The target is a DUF1854 domain-containing protein, or possibly one domain of it.

Target sequence: MKFEKVFNNKKYIRKIEGMGEGLVLFEISAADKRIGQNYHLFYEDKRKPPLDIAINPEDGMIEYISYFVQDEMINNISDIPAIINEGIGISISNENFNENSMNVTVDGRFKFWKLENAILILKDDIKERVLNAYRINDFNNLLFLGDDFVGIELKNLNQEEMIEIMNSKCLL

The site is a strand surface edged by loops. Its strands offer nonpolar and aromatic side chains (M19, L23, L25, F42, Y64, F68) among charged and polar ones (K15, E17, E27, H40, E44, D52, S66, Q70, N103, T105). The loops add E21 and G22, G36 to N38, K46 to P50, and D71.

The binder is a 74-residue minibinder that meets this surface with helix 1, helix 2 and the loop between them.

Starting binder sequence: DDIFDALAVKIFRLIRRFKRNDFDREDKEAMKELMALFNKLKKSKNKDDNQRLVKELKRRMKRMERRFERERRR

Predicted complex (target, then binder):
């Protein structure tokens, strides 16, 4: 999927909502919600809820990310790749989508790490030791290996968010 | 089990279908309720509760599909 490097000042809202034992909804959404259909990139596994990345077709920016997280293990912190923060955002080129191809579905499973004030969500087949982070906003990054999306970094979790995750017992 | 896998596939397809038609508040709440109910079914240890939960899941999935058809006609 083609991405373009951009400076992004859009405001985003993050919501982490417990939904019963072992289930949490992670959501990042544009504060100024658009009307109309979005492009969608779905990462799915038969046994797991899909990761949904919705893209604003007018400017290629993230409109929302929605991920129901159910019964995941926390992985060993020693396995985390180094993350280079590029300090800029990305947009998705209109060339990736058209009226007949508004959705892309990719097979994908994710591993989870819980850091002091962050959650790292990374595709389970990544062997590389260095990844690049591109900005959604001050609290959220997309992770890339070259031009390939490989994960999400939820940064600067506040106390309410950390308590919600802990009470859900979905990341053990 | 095979019934849980079959339900998971249908529920996740339905979630993607409604995500494509975008975020009205009512649709978002319906998806959250469906996922919570599915999660409850996966954790249930009681066969009578399982049958009740499967019926409720199927009923809610049909309700969401009917809502999608009404939105499409607008």
């Amino acid at each position: 999927m083609k991405f373009e490097k951009v400076f992004n000042n859009k405001k985003y809202i993050r919501k982490i909502e417990g939904m019963g034992e072992g289930l949490v909804l992670f959501e990042i959404s544009a504060a100024d919600k658009r009307i109309g259909q979005n492009y969608h990139l779905f990462y799915e596994d038969k046994r797991k809820p899909p990761l949904d990345i919705a893209i604003n077709p007018e400017d290629g920016m993230i409109e929302y990310i929605s991920y129901f997280v159910q019964d995941e293990m926390i992985n060993n912190i020693s396995d985390i790749p180094a993350i280079i923060n590029e300090g800029i955002g990305i947009s998705i080129s209109n060339e990736n989508f058209n009226e007949n191809s508004m959705n892309v579905t990719v097979d994908g499973r994710f591993k989870f790490w819980k850091l002091e004030n962050a959650i790292l969500i990374l595709k389970d087949d990544i062997k590389e030791r260095v990844l690049n982070a591109y900005r959604i906003n001050d609290f959220n990054n997309l992770l890339f290996l070259g031009d390939d999306f490989v994960g999400i970094e939820l940064k600067n979790l506040n106390q309410e968010e950390m308590i919600e995750i802990m009470n859900s017992k979905c990341l053990l | 089990d095979d019934i849980f896998d079959a339900l998971a596939v249908k529920i996740f397809r339905l979630i993607r279908r409604f995500k494509r038609n975008d975020f009205d508040r009512e649709d978002k709440e319906a998806m959250k309720e469906l996922m919570a109910l599915f999660n409850k079914l996966k954790k249930s240890k009681n066969k009578d509760d399982n049958q009740r939960l499967v019926k409720e899941l199927k009923r809610r999935m049909k309700r969401m599909e009917r809502r999608f058809e009404r939105e499409r006609r607008r």

Every structure here is a computed model, and whether a swap helps or hurts binding is likewise a computer prediction that no experiment has checked. Each step below applies its swaps to the running best, the best design so far.

## Step 1: F23W + K42P + K43Q

What happens when the starting design takes F23W in the loop, with K42P and K43Q near the end of helix 2?

Prediction: the combination is strongly damaging, so the starting design remains the running best. Before the swaps, F23 packs against the target's Y64, K42 makes only slight contact with Q70, and K43 packs on E21 and forms a salt bridge with D71. The model gives no reliable placement for the variant, so its new contacts cannot be read. Proline fits poorly inside a helix, which may contribute, but the three swaps are not separated.

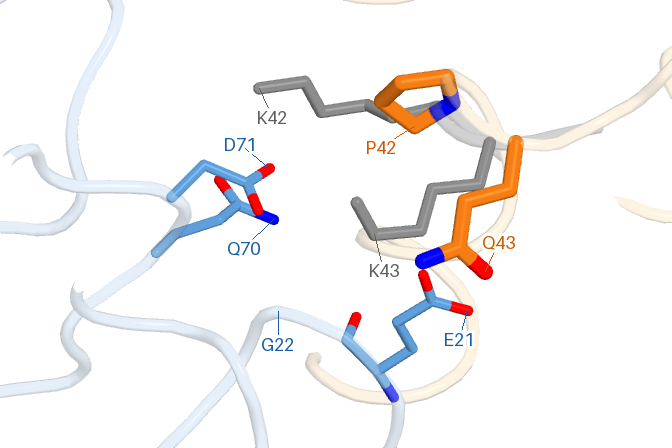
The swaps K43Q and K42P, laid onto the earlier pose near target residues E21, G22, Q70 and D71, with old side chains gray, new ones orange and the target blue. These views use one predicted model apiece and draw its polar contacts as dashes; the text counts only contacts that most of the models share.

## Step 2: F23T + N39Y + K43R

Does the starting design gain from F23T in the loop plus N39Y and K43R on helix 2?

Prediction: computed binding goes down, and the running best is unchanged. N39 starts with side-chain hydrogen bonds to the backbone of the target's E21 and to Q70, and it packs on L23. K43R keeps a positive charge near D71, yet the variant as a whole has no trustworthy pose. One possible factor is that threonine has no aromatic ring to offer Y64, as F23 does.

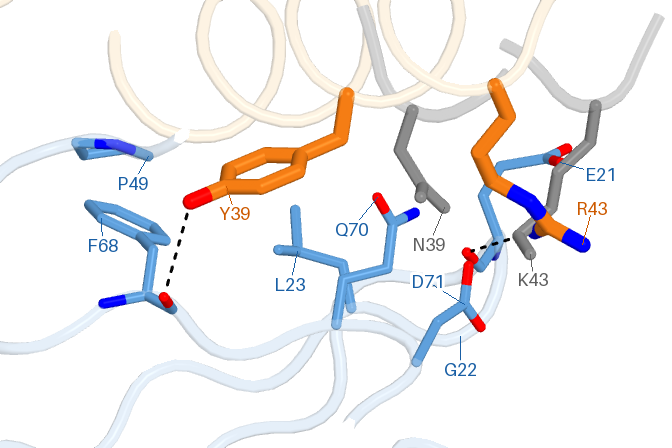
The swaps N39Y and K43R near target residues E21, G22, L23, P49, F68, Q70 and D71.

## Step 3: K19E + M35F + K43E

How does the design respond to K19E on helix 1, together with M35F and K43E on helix 2?

Prediction: these swaps are severely damaging together, and none is kept. K19 packs on the target's F42, D52 and Y64 and hydrogen-bonds to S66, while its backbone bonds to H40. M35 packs on L23, P49 and F68. None of these contacts can be traced in the variant, which lacks a dependable pose. E19 would probably put a negative charge near D52, also negative, though the step does not isolate that effect.

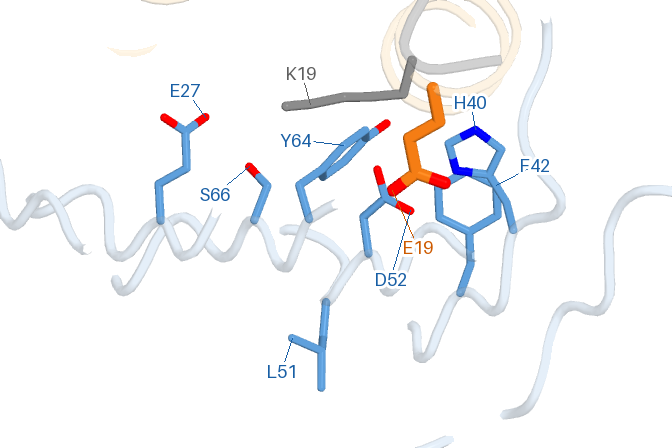
The swap K19E, laid onto the earlier pose near target residues E27, H40, F42, L51, D52, Y64 and S66.

## Step 4: D5N + F23R + K43A

What if D5N on helix 1 is joined by F23R in the loop and K43A on helix 2?

Prediction: a large drop in computed binding, leaving the starting design in place. D5 forms a salt bridge with the target's R47, and the backbone of F23 hydrogen-bonds to K33. With the variant's position uncertain, the fate of each contact is unknown. Asparagine lacks the negative charge that pairs with R47, a likely cost, but the blame may be shared.

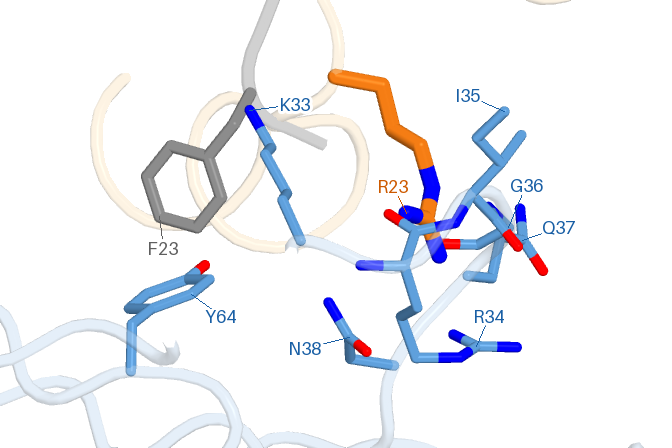
The swap F23R, laid onto the earlier pose near target residues K33, R34, I35, G36, Q37, N38 and Y64.

## Step 5: K43H

Now a single swap on helix 2: is K43H better or worse than the lysine?

Prediction: K43H is advantageous, and it becomes part of the running best. K43 packs on the target's E21 and pairs with D71 through charge. The side chain of H43 instead hydrogen-bonds to the backbone of E21 and to D71, and packs on D71. The likely reason is that histidine's polar ring can hydrogen-bond and pack at once.

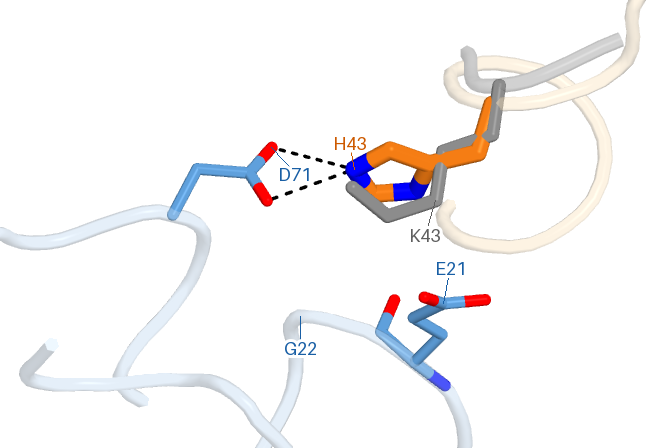
The swap K43H near target residues E21, G22 and D71.

## Step 6: R16H + F23L + K32E

With H43 in place, can the design accept R16H on helix 1, F23L in the loop and K32E on helix 2?

Prediction: no; the set is strongly damaging, and the running best stands. R16 packs on the target's F42 and P50 and forms a salt bridge with E44. K32 forms one with E17 and packs on M19, L25 and F68. F23 has no steady contact in this model. The variant cannot be placed with confidence, but E32 would probably set like charges together near E17.

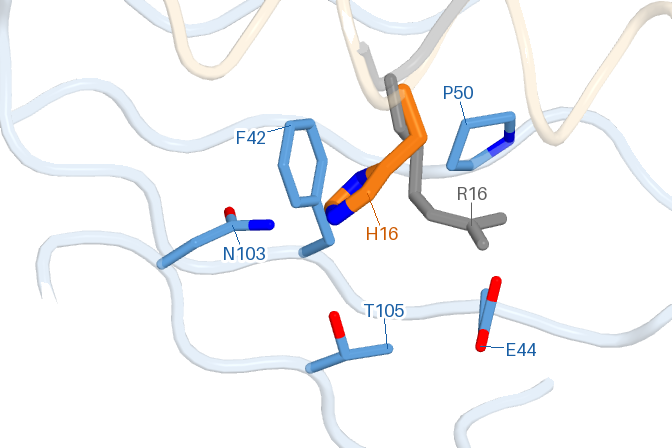
The swap R16H, laid onto the earlier pose near target residues F42, E44, P50, N103 and T105.

## Step 7: D5W

What does D5W alone do on helix 1?

Prediction: this one swap is highly damaging, so D5 stays. In the running best, D5 contacts the target through its salt bridge with R47. Tryptophan is large and uncharged, so the loss of that charge pairing is a plausible cause. The model does not settle on a pose that would show what W5 does instead.

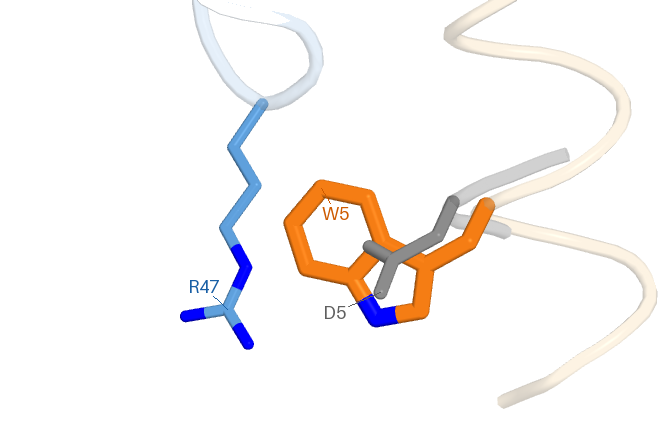
The swap D5W, laid onto the earlier pose near target residue R47.

## Step 8: H43E

Helix 2 is tested again at one position: how does H43E compare with the histidine?

Prediction: computed binding goes down sharply, and H43 is retained. H43 hydrogen-bonds to the backbone of the target's E21 and to D71, and packs on D71. No reliable new contacts can be listed for E43. Since this is the only swap, the loss belongs to it, and the probable reason is repulsion between glutamate and the negative charge of D71.

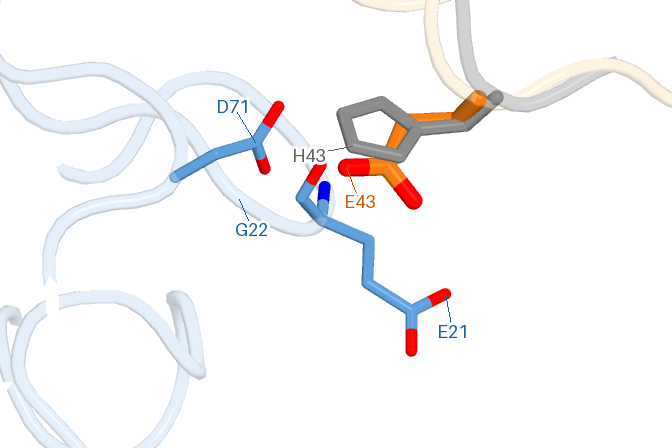
The swap H43E, laid onto the earlier pose near target residues E21, G22 and D71.

## Step 9: N39M

Can a nonpolar side chain stand in for a polar one at position 39 of helix 2, through N39M?

Prediction: N39M is tolerated, with computed binding about level, so the running best keeps N39. The asparagine's hydrogen bonds to the target's E21 backbone and Q70 disappear. In exchange, M39 packs on E21, G22, L23 and Q70, and the binder's H43 also packs on E21. The broader packing probably offsets the lost polar contacts.

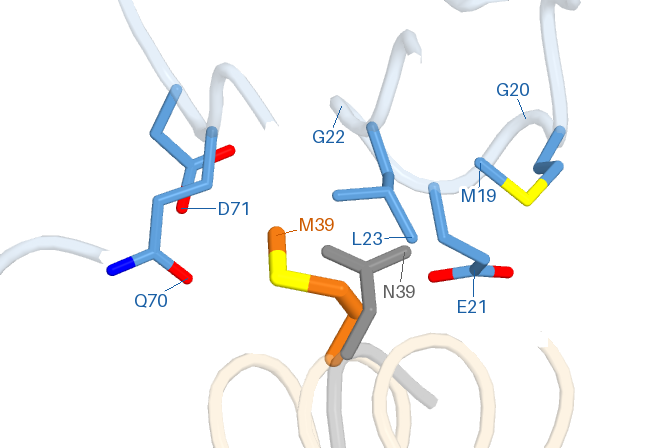
The swap N39M near target residues M19, G20, E21, G22, L23, Q70 and D71.

## Step 10: R20Y + K32Y + M35V

What follows from R20Y on helix 1 with K32Y and M35V on helix 2?

Prediction: the trio is very damaging and is not carried forward. R20 packs on the target's F42 and N103, and its backbone hydrogen-bonds to Q37. K32 pairs with E17, while M35 packs on L23, P49 and F68. The variant yields no clear binding pose. Tyrosine cannot supply the positive charge that K32 offers E17, which may be one cause among several.

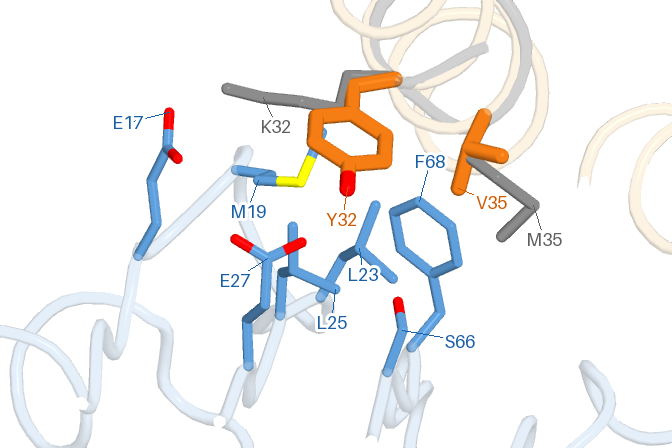
The swaps K32Y and M35V, laid onto the earlier pose near target residues E17, M19, L23, L25, E27, S66 and F68.

## Step 11: A8G + V9Y + K19L

Three swaps fall on helix 1: where do A8G, V9Y and K19L take the design?

Prediction: together they are advantageous, and all three join the running best. L19 gives up the lysine's salt bridge with the target's D52 and its hydrogen bond to S66, but still packs on F42 and D52. Its backbone bonds to Y64 as well as H40. Y9 packs on K46, which V9 only grazes; G8 has no steady contact. Elsewhere, I15 gains P50 and R20 gains H40, while F12 loses P50. Added packing may explain the gain, but no single swap can claim it.

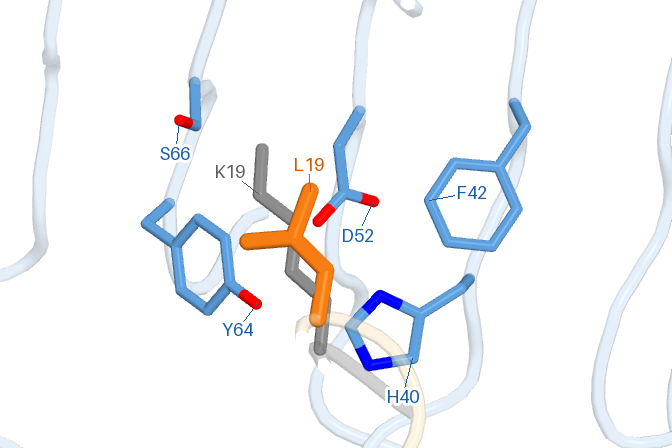
The swap K19L near target residues H40, F42, D52, Y64 and S66.

## Step 12: F12Y + L19R + N39A

Is there more to gain from F12Y and L19R on helix 1 plus N39A on helix 2?

Prediction: the combination is heavily damaging, and the running best does not change. F12 packs on the target's R47, K48 and P49; L19 and N39 hold the contacts already described. The variant has no confident placement, so the contacts do not explain the result. Charge alone does not either, since R19 should suit nearby D52.

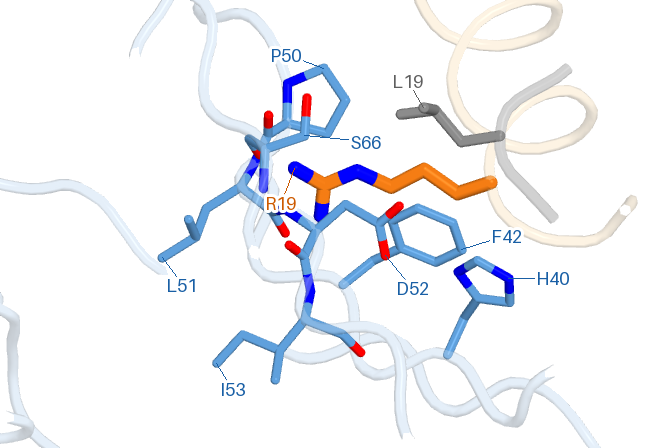
The swap L19R, laid onto the earlier pose near target residues H40, F42, P50, L51, D52, I53 and S66.

## Step 13: R16I + R20Y + F38M

How do R16I and R20Y on helix 1 fare alongside F38M on helix 2?

Prediction: computed binding falls a long way, and all three swaps are dropped. This time the contacts are readable. I16 packs on the target's P50 but loses R16's packing on F42 and its salt bridge with E44. Y20 keeps F42 and N103 but loses H40, and M38 loses a slight touch on Q70. D5 no longer pairs with R47, Y9 leaves K46, and I15 moves from P50 to P49. Losing the positive charge opposite E44 is a likely contributor.

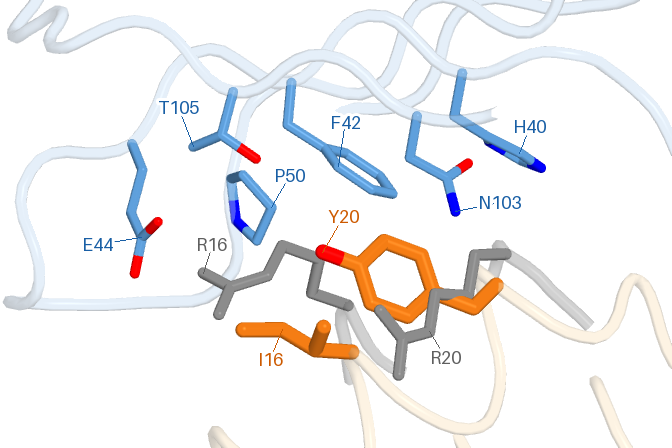
The swaps R20Y and R16I near target residues H40, F42, E44, P50, N103 and T105.

## Step 14: F12Y

Taken by itself on helix 1, does F12Y matter?

Prediction: F12Y is tolerated but brings no clear change, so F12 remains. Y12 keeps the phenylalanine's packing on the target's R47, K48 and P49 and adds a hydrogen bond to Q70. The two aromatic side chains are similar in size, which probably accounts for the near tie. The contacts do not show why the extra bond earns nothing.

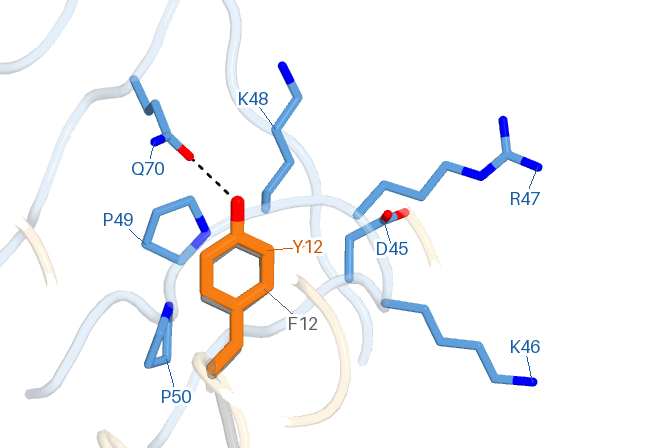
The swap F12Y near target residues D45, K46, R47, K48, P49, P50 and Q70.

## Step 15: R16K + L19H + N39A

What is the joint effect of R16K and L19H on helix 1 and N39A on helix 2?

Prediction: computed binding goes up, and the three swaps enter the running best. K16 keeps the salt bridge with the target's E44 and adds packing and a hydrogen bond at T105. H19 still packs on F42 and D52, and its side chain hydrogen-bonds to D52 and Y64. A39 loses the asparagine's hydrogen bonds but packs on E21 and L23. F38 now packs on Q70 and H43 on E21, while R20 loses H40. New polar contacts from K16 and H19 may outweigh those lost at 39, though the swaps are not tested apart.

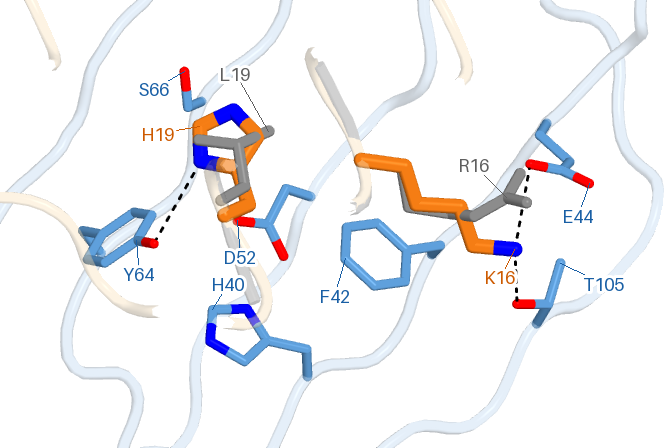
The swaps L19H and R16K near target residues H40, F42, E44, D52, Y64, S66 and T105.

## Step 16: I15S + M35H + A39L

Would I15S on helix 1, with M35H and A39L on helix 2, improve the design further?

Prediction: the set is severely damaging, and the running best holds. I15 packs on the target's P50 and F68, M35 on L23 and F68, and A39 on E21 and L23. No dependable pose shows what replaces them. Serine is small and polar, so it probably serves the nonpolar surface at P50 and F68 poorly; the other swaps may also matter.

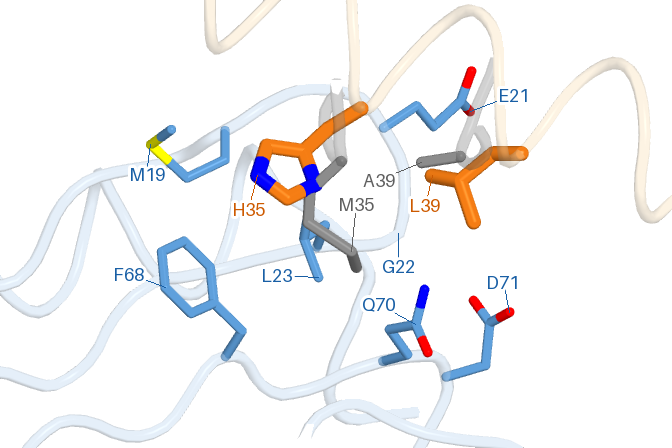
The swaps M35H and A39L near target residues M19, E21, G22, L23, F68, Q70 and D71.

## Step 17: F12D + M35Y + A39Y

And F12D on helix 1, combined with M35Y and A39Y on helix 2?

Prediction: a steep loss of computed binding, with nothing carried forward. F12 packs on the target's R47, K48, P49 and P50, and the other two positions lie against L23. The variant's pose is too uncertain to interpret. Aspartate might attract R47 and K48, but it probably cannot replace phenylalanine's nonpolar packing on the prolines. The step does not show how much each swap costs.

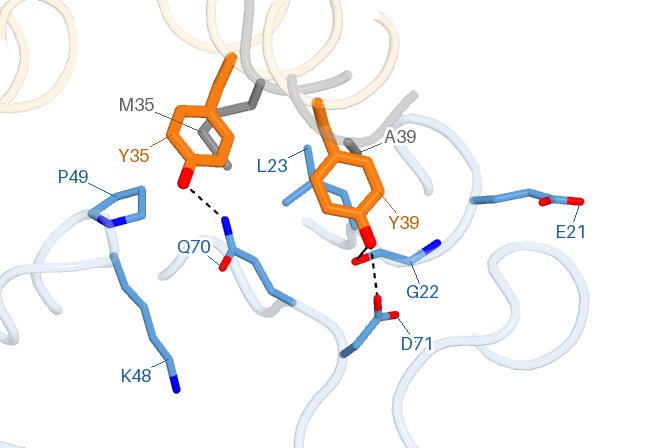
The swaps A39Y and M35Y near target residues E21, G22, L23, K48, P49, Q70 and D71.

## Step 18: K28R + K32R + K42L

On helix 2, can arginine replace lysine at K28R and K32R while K42L removes a charge?

Prediction: the combination is strongly damaging, and the running best survives. K28's salt bridge with the target's E27 is lost, and R28 only brushes Y64. R32 keeps E17 and gains E27, but loses packing on M19. L42 trades a salt bridge with D71 for packing on Q70. M31 also loses F68, and F38 loses Q70. Keeping the positive charge at 28 and 32 is evidently not enough here; lost nonpolar packing may be part of the reason.

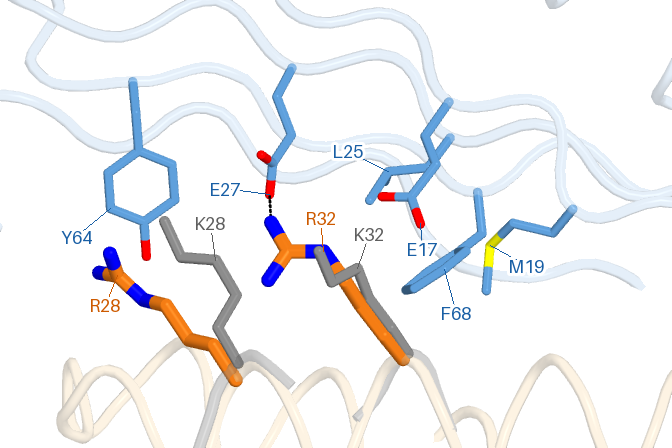
The swaps K32R and K28R near target residues E17, M19, L25, E27, Y64 and F68.

## The final design

The best design overall is the one reached in step 15. It carries A8G, V9Y, R16K, K19H, N39A and K43H relative to the start, and its predicted binding is far better.

Final binder sequence: DDIFDALGYKIFRLIKRFHRNDFDREDKEAMKELMALFAKLKHSKNKDDNQRLVKELKRRMKRMERRFERERRR

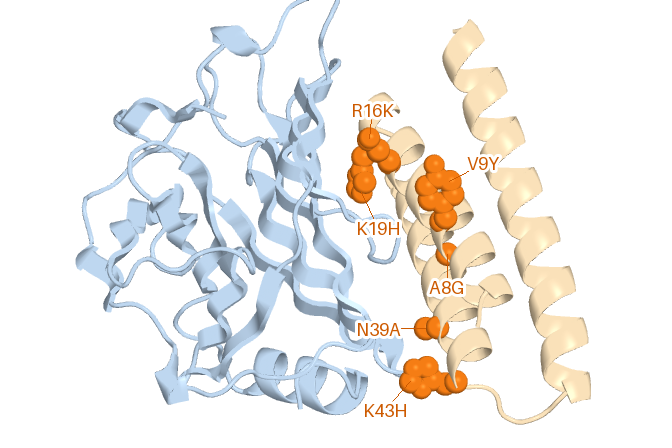
The whole final complex, with the target pale blue, the binder pale orange, and the side chains that differ from the start shown as orange spheres.

## What this target wants from a binder

The predictions favor charges matched to the target's own. On helix 1, that means a negative side chain at 5 for R47, where tryptophan alone is very costly, and a positive one at 16 for E44. On helix 2, lysines at 28, 32 and 42 face E27, E17 and D71. Every change tried at those three comes in a losing combination, so their separate worth is unproven.

Between the charges, the surface calls for nonpolar packing: an aromatic at 12 against R47 to P50, where phenylalanine and tyrosine score alike, isoleucine at 15 for P50 and F68, and methionine at 35 for L23 and F68. Replacements at 15 and 35 appear only in losing groups.

Position 19 suits a side chain that packs on F42 and D52; leucine and then histidine both arrive in winning groups. Position 39 is forgiving of asparagine or methionine, and alanine belongs to the best design, though also to one losing group. The clearest single lesson is at 43, where histidine, bonding to E21's backbone and D71, beats lysine, while glutamate is strongly disfavored.

What to avoid, then, is negative charge near D71 and, less certainly, near D52 or E17; loss of the charge facing R47; and, probably, proline within helix 2.